# Editing a nanobody against base plate wedge protein 53

The target was base plate wedge protein 53 from Microbulbifer: MDEDFAPRESDLSQTYREGDVTVQIDIYEDGEGGWLLEIVDENNNSTVWEDSFDTEQEALDEALDALREEGIAAFVGPVQEADEHW

The starting nanobody, numbered sequentially along its chain, was: EVQLLESGGGEVQPGGSLRLSCAASGFKISRSVMSWYRQAPGKQREWVSTIRPRGITDYAESVKGRFTISRDNAKNTLYLQMSSLRAEDTAVYYCAKQPSYSPSGGPPDNLYWGQGTLVTVKP

Modelled complex:
């Protein structure tokens, strides 16, 4: 694996929990001095911010603001497995 | 304005292959979560595959090993390569842009769908 091509993950990347629901706040370098943000749920559904942040702290602050403002359910996608109940 | 235009659907024999395309405009697919969904007659729309900005892909269990999602960022075009097609793959296939946010804040975009392209697998 060539690490020169992999985006560097921020140490600010973290798990966010609300009740029984968990998402990952994933912050990584854009390769141009900025930072990209994704929120990823337990089923690998991802919500993204299309443009970079200037700093990793700004990316984290926005993630937390969005989670607080919208609620964690806004970042959880549909279940991708077969219907348990038909 | 976000626009998604699917193409490449048609009739094919079991075991055959098709490549679906989705030409995107109004946003960069390289910075978006892009998905394929499908809807067979009388069934709910179901997720098929997703590609994330970092190039990470995921697939519904029913299509793993047979379908491959990919993209051409320079052409702003999403693809679904379908192989080993079966009758149960018959459906209208939709390209989708998942909701996204702006760093400047504000509400997220909506989920956007294309008009769909019909894939029919016939004996």
């Amino acid at each position: 694996m060539d690490e020169d091509f992999a985006p560097r993950e921020s140490d600010l990347s973290q798990t966010y929990r609300e009740g029984d629901v968990t998402v990952q706040i994933d912050i990584y370098e854009d390769g141009e001095g900025g930072w990209l943000l994704e929120i990823v749920d337990e089923n690998n559904n991802s919500t993204v911010w299309e443009d970079s942040f200037d700093t990793e702290q700004e990316a984290l602050d926005e993630a937390l603001d969005a989670l607080r403002e919208e609620g964690i359910a806004a970042f959880v996608g549909p279940v991708q497995e077969a219907d348990e109940h038909w | 304005e976000v626009q998604l235009l699917e193409s490449g659907g048609g009739e094919v024999q079991p075991g055959g292959s098709l490549r679906l395309s989705c030409a995107a405009s109004g946003f960069k697919i390289s910075r978006s979560v892009m998905s394929w969904y499908r809807q067979a007659p009388g069934k709910q729309r179901e997720w098929v595959s997703t590609i994330r900005p970092r190039g990470i892909t995921d697939y519904a269990e029913s299509v793993k090993g047979r379908f491959t999602i990919s993209r051409d960022n320079a052409k702003n075009t999403l693809y679904l390569q379908m192989s080993s097609l079966r009758a149960e793959d018959t459906a209208v296939y939709y390209c989708a842009k998942q909701p996204s946010y702006s760093p400047s804040g504000g509400p997220p975009d909506n989920l956007y769908w294309g008009q769909g392209t019909l894939v029919t697998v016939k004996p």

All structures and binding effects here were predicted from modelled interfaces, and none was measured.

Step 1. With threonine in place of Arg31, tyrosine in place of Ser100 and glutamate in place of Tyr101, predicted affinity went down. In the binder's CDR1, Arg31 had rested against target Leu36 and Glu50, whereas threonine only grazed target Val48. In CDR3, Tyr100 lacked serine's hydrogen bond to target Glu50, and Glu101 gave up most of tyrosine's packing while bringing a negative charge near target Glu62. The pose shifted, and any of the three edits could have contributed.

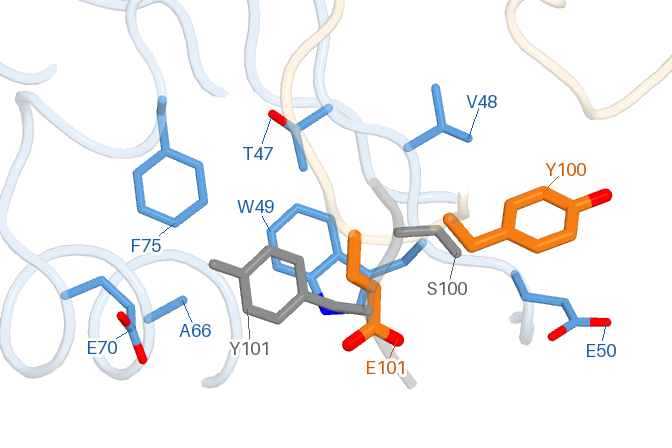
Glutamate in place of Tyr101 and tyrosine in place of Ser100, with old side chains gray, new ones orange, and target residues including Trp49 and Glu50 blue. Each close-up shows one of several predicted models, with close polar atoms joined by dashes; a bond that most other predictions lack is treated as absent in the text.

Step 2. With isoleucine in place of Arg54, the binder's modelled hold on the target was about unchanged. This CDR2 position lost its salt bridge to target Asp26 but kept target Tyr28 and added Pro7 and Asp30. The extra packing plausibly offset the lost charge pair, but the edit was not kept.

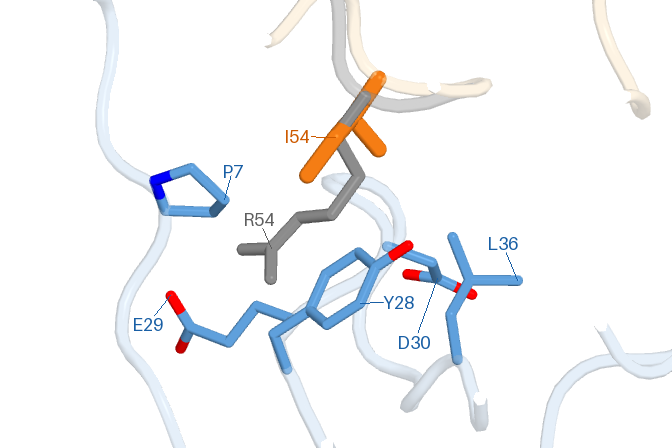
Isoleucine in place of Arg54 near target Pro7, Tyr28 and Asp30, with the old binder laid onto the new pose.

Step 3. Phenylalanine in place of Arg31 had a negative effect on predicted binding. Arginine had lain against target Leu36 and Glu50, but the variant could not be placed reliably, so the ring's contacts were unknown.

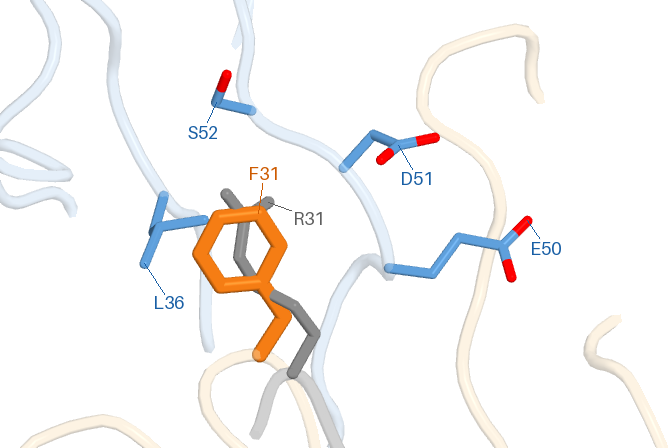
Phenylalanine in place of Arg31, with target Leu36, Glu50, Asp51 and Ser52.

Step 4. Glutamine in place of Arg31 diminished computed affinity versus the running best. Again no dependable pose emerged. Glutamine is polar and flexible but shorter and uncharged, which suggested that arginine's reach or charge mattered on this acidic target.

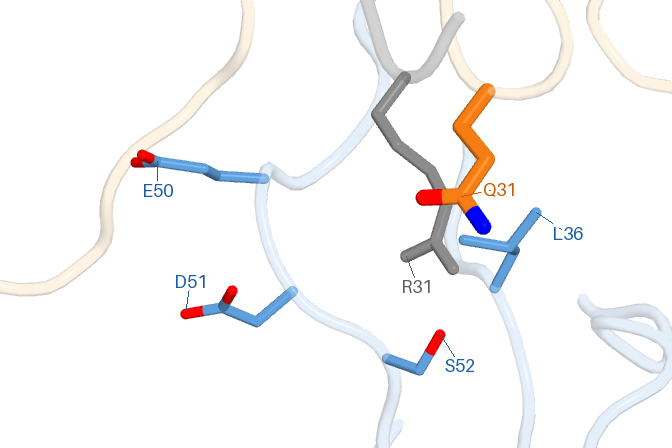
Glutamine in place of Arg31, with target Leu36, Glu50, Asp51 and Ser52.

Step 5. Following phenylalanine in place of Arg31, leucine in place of Arg54 and alanine in place of Pro99, the complex showed essentially unchanged predicted binding. In a shifted pose, Phe31 met target Asp30 and Leu36, Leu54 met target Pro7 and Tyr28, and Ala99 had no lasting partner. Binder Lys28 gained a salt bridge to target Glu32, perhaps offsetting the one lost at position 54. Phe31 was thus tolerated in this company, but the starting design remained the running best.

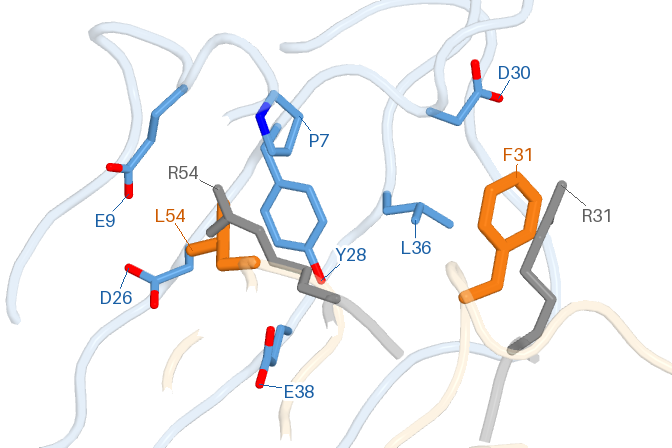
Leucine in place of Arg54 and phenylalanine in place of Arg31, with target Pro7, Tyr28, Asp30 and Leu36.

Step 6. After tryptophan in place of Arg52, arginine in place of Ser100 and glutamine in place of Pro103, modelled binding moved downward. The binder took a different pose, where Arg100 paired with Glu62, Glu69 and Glu70 on the target's helix and Gln103 hydrogen-bonded to target Thr47. Trp52 hardly reached the target, whereas Arg52 had formed salt bridges with its Asp26 and Glu38. The new charge pairs apparently did not repay the loss of the original arrangement.

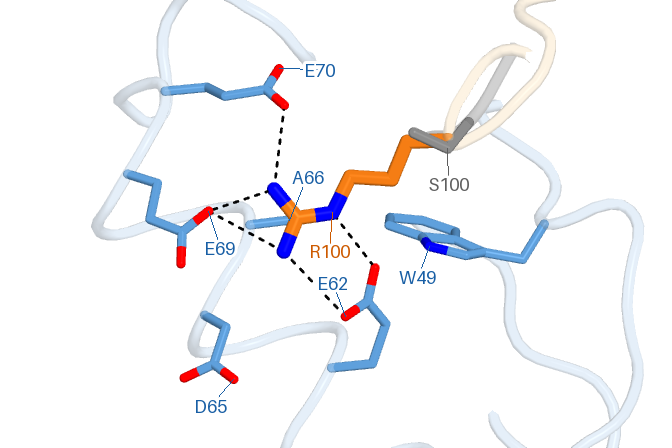
Arginine in place of Ser100 near target Glu62, Glu69 and Glu70, with the old binder laid onto the new pose.

Step 7. With threonine in place of Tyr101, predicted affinity fell. Tyrosine had nestled among target Thr47, Trp49, Glu70 and Phe75 while its backbone hydrogen-bonded to those of target Val48 and Glu50. The variant gave no trustworthy pose, but threonine was probably too small to cover that partly aromatic surface.

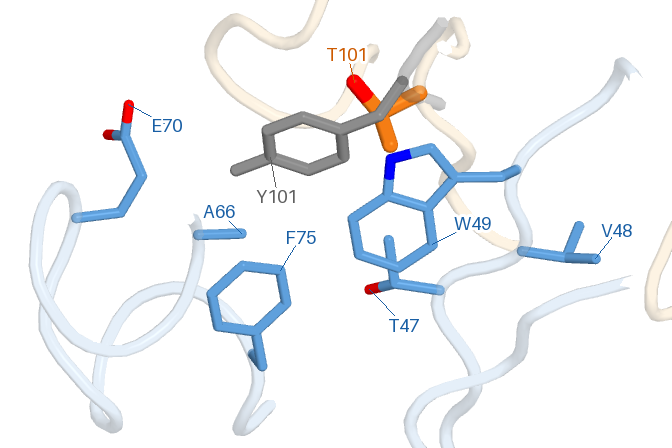
Threonine in place of Tyr101, with target Thr47, Trp49, Glu70 and Phe75.

Step 8. With valine in place of Lys97, the binder's computed hold stayed about the same. The salt bridge to target Glu50 disappeared, but the pose shifted and binder Pro107 settled against target Glu70, Ala74 and Phe75. These changes may have balanced out, and the edit was not carried forward.

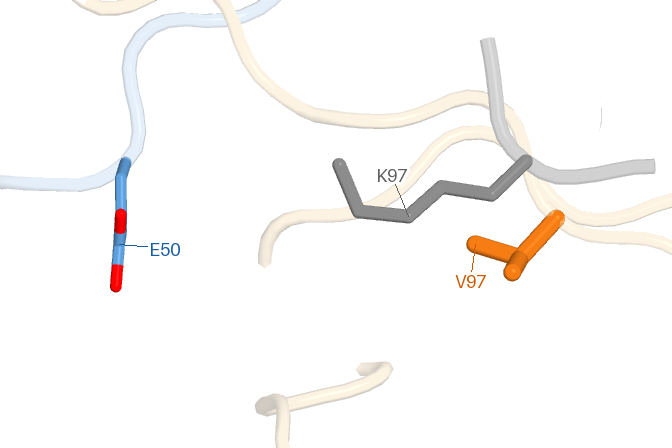
Valine in place of Lys97, with target Glu50.

Step 9. Serine in place of Arg52, glycine in place of Arg54 and leucine in place of Pro103 had a strongly negative effect on predicted binding. The variant's placement was too uncertain to read contacts from. Removing both CDR2 arginines, the partners of target Asp26 and Glu38, was a plausible cause, though the edit at 103 could not be excluded.

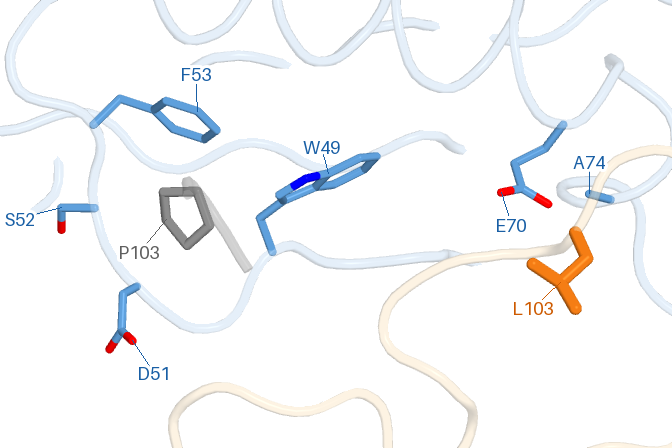
Leucine in place of Pro103 near target Trp49 and Asp51, with the variant laid onto the earlier design's pose.

Step 10. Alanine in place of Ser100, lysine in place of Gly105 and glycine in place of Pro108 greatly improved computed affinity over the running best. Ala100 still touched target Glu50, without serine's hydrogen bond, and neither Lys105 nor Gly108 made a steady contact. The pose shifted, however, bringing binder Pro107 onto target Glu70, Ala74 and Phe75. A reshaped CDR3, or added positive charge near an acidic protein, might have helped, but no single edit could be credited. All three were carried forward.

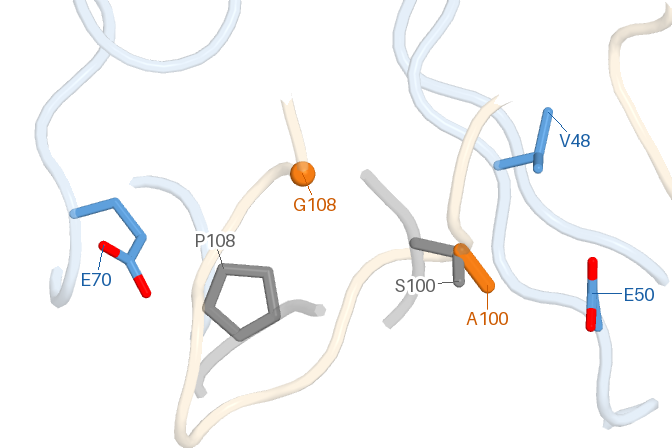
Alanine in place of Ser100 and glycine in place of Pro108, with target Val48, Glu50 and Glu70.

Step 11. Following serine in place of Tyr101, the complex showed severely impaired binding in the prediction. Serine kept the backbone hydrogen bond to target Val48 but lost the packing against target Thr47, Trp49, Ala66, Glu70 and Phe75, along with a hydrogen bond to Glu70. As with threonine earlier, the missing aromatic ring was the likely reason.

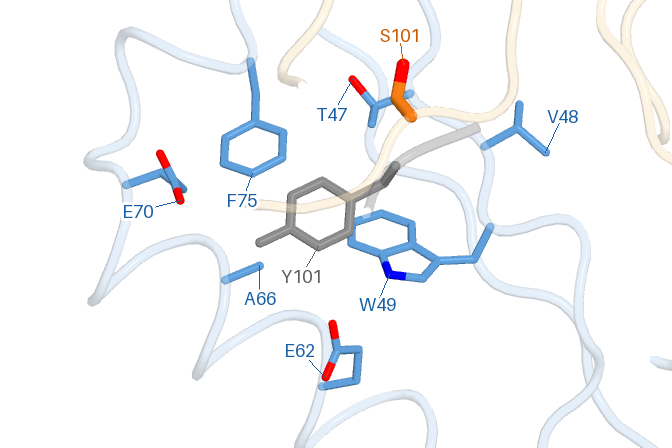
Serine in place of Tyr101, with target Val48, Trp49, Glu70 and Phe75.

Step 12. After leucine in place of Pro107, modelled binding dropped below the running best. Leucine still reached target Ala74 and Phe75, but no longer Thr47 or Glu70. Proline's compact ring may have fitted this patch more closely, or held the loop in a useful shape.

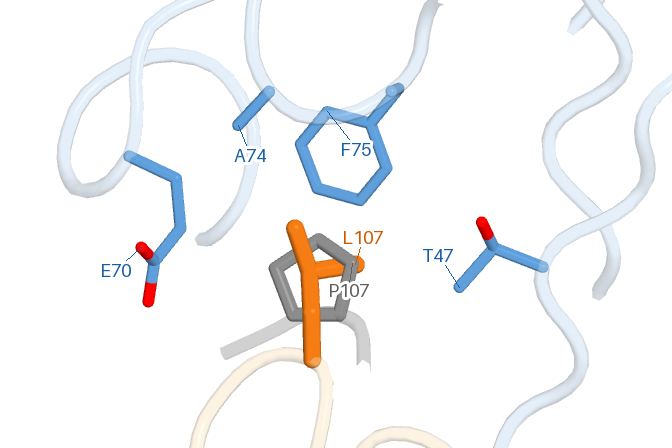
Leucine in place of Pro107, with target Thr47, Glu70, Ala74 and Phe75.

Step 13. With histidine in place of Val33, methionine in place of Ile56 and arginine in place of Asp58, predicted affinity fell sharply. His33 brushed target Ser46 and Val48 much as valine had, Met56 found no regular partner, and Arg58 gained contacts with target Asn43 and Asn44. The contacts did not explain the drop.

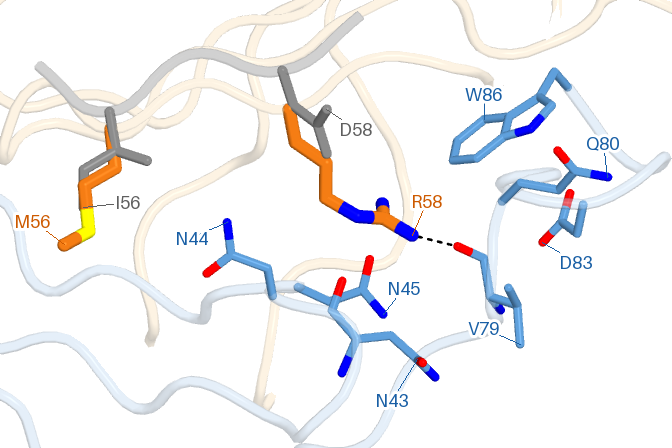
Arginine in place of Asp58 and methionine in place of Ile56, with target Asn43, Asn44 and Asn45.

Step 14. With tyrosine in place of Arg31, serine in place of Ala100 and proline in place of Gly108, the binder's expected hold was far weaker. In the running best, Arg31 had formed salt bridges with target Asp30 and Glu32, which tyrosine replaced with hydrogen bonds. The pose shifted, and binder Ser32 and Lys97 both lost their bonds to target Glu50. Because two edits from step 10 were also undone, the loss could not be assigned to position 31 alone.

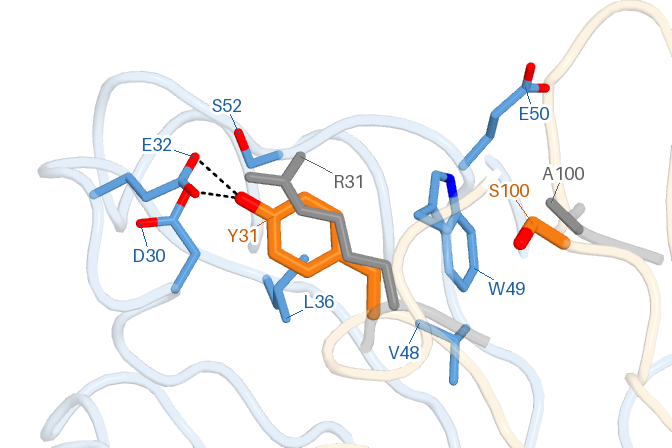
Tyrosine in place of Arg31 and serine in place of Ala100, with target Asp30, Glu32, Leu36 and Glu50.

Step 15. Lysine in place of Arg52 had a positive effect on predicted binding. Arginine had formed a salt bridge with target Glu38 and leaned on target Val40 and Ser46. Lysine stayed against Ser46 and hydrogen-bonded both to it and to the backbone of target Asn44. Its smaller charged tip seemed to suit this polar stretch of strand, even without the salt bridge, and the edit joined the running best.

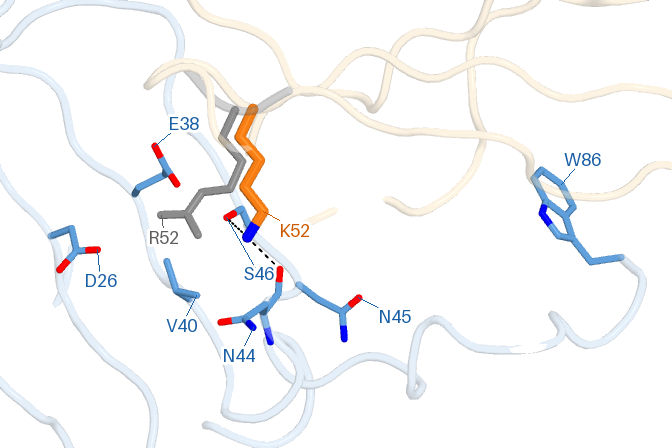
Lysine in place of Arg52, with target Glu38, Val40, Asn44 and Ser46.

Step 16. Phenylalanine in place of Arg31, leucine in place of Arg54 and tyrosine in place of Leu111 greatly diminished computed affinity. No reliable pose was found. The arginines had paired with target Asp30, Glu9 and Asp26, while Leu111 had only skimmed target Trp86. The first two edits had been tolerated in step 5, so either the arginines mattered more in this design or the different third edit changed the result.

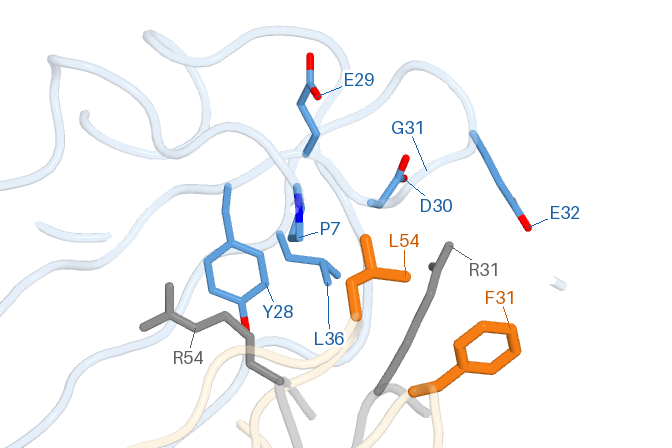
Phenylalanine in place of Arg31 and leucine in place of Arg54, with target Pro7, Tyr28, Asp30 and Leu36.

Step 17. Following glutamine in place of Lys52, the modelled complex showed impaired binding. Glutamine kept the hydrogen bond to the backbone of target Asn44 but let go of Ser46, and binder Arg31 lost its salt bridge to target Asp30. Lysine's length, its charge or both probably contributed to its advantage.

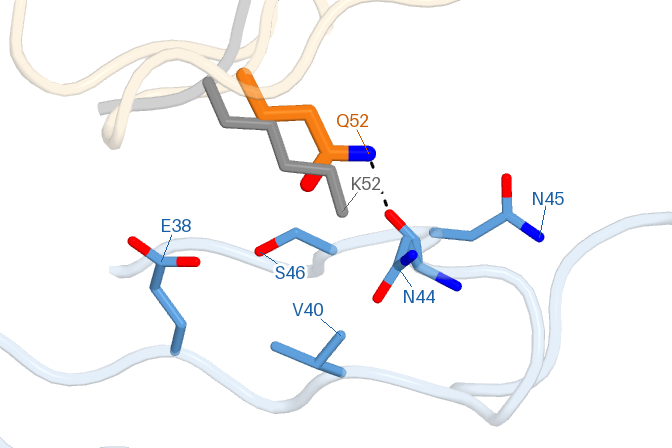
Glutamine in place of Lys52, with target Glu38, Asn44 and Ser46.

Step 18. After tyrosine in place of Val33, predicted binding moved steeply downward. Valine had sat against target Val48, whereas tyrosine found no stable contact. The pose shifted and binder Lys52 came away from target Asn44 and Ser46, suggesting that the ring was too bulky for this spot.

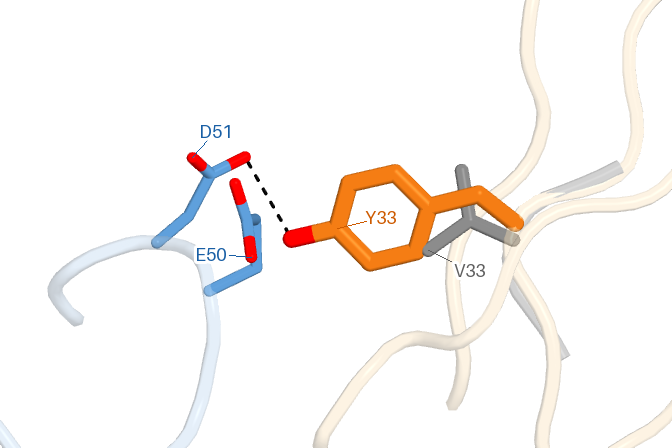
Tyrosine in place of Val33 near target Glu50 and Asp51, with the old binder laid onto the new pose.

The best design overall came from step 15. It carried Lys52, Ala100, Lys105 and Gly108, had a confidently modelled interface, and was predicted to bind far better than the start.

Its sequence was: EVQLLESGGGEVQPGGSLRLSCAASGFKISRSVMSWYRQAPGKQREWVSTIKPRGITDYAESVKGRFTISRDNAKNTLYLQMSSLRAEDTAVYYCAKQPAYSPSKGPGDNLYWGQGTLVTVKP

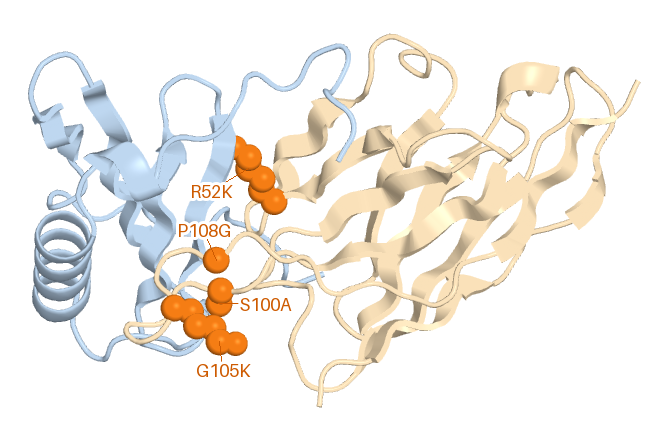
The whole final complex, with the target pale blue, the binder pale orange and the side chains that differ from the start as orange spheres.

Against this target, the predictions favored a CDR3 with tyrosine at 101, its backbone paired with target Val48 and its ring lying between strand and helix against target Trp49, Glu70 and Phe75. They preferred proline to leucine at binder position 107, beside target Ala74 and Phe75. Binder Ala100, Lys105 and Gly108 were favored as a set.

Around that core, the predictions favored mostly positive side chains on the binder: arginine at 31 for target Asp30 and Glu50, and lysine at 52 for target Asn44 and Ser46, with a small hydrophobic valine at 33 over target Val48. Binder Arg54 and Lys97 also formed salt bridges, although each could be exchanged for a hydrophobic residue in the starting design at little predicted cost.

The predictions argued against small side chains at 101, a bulky ring at 33, and uncharged single replacements at 31 or 52. They also did not reward every new salt bridge, so even on this acidic surface, added charge had to be judged together with the pose and packing that came with it.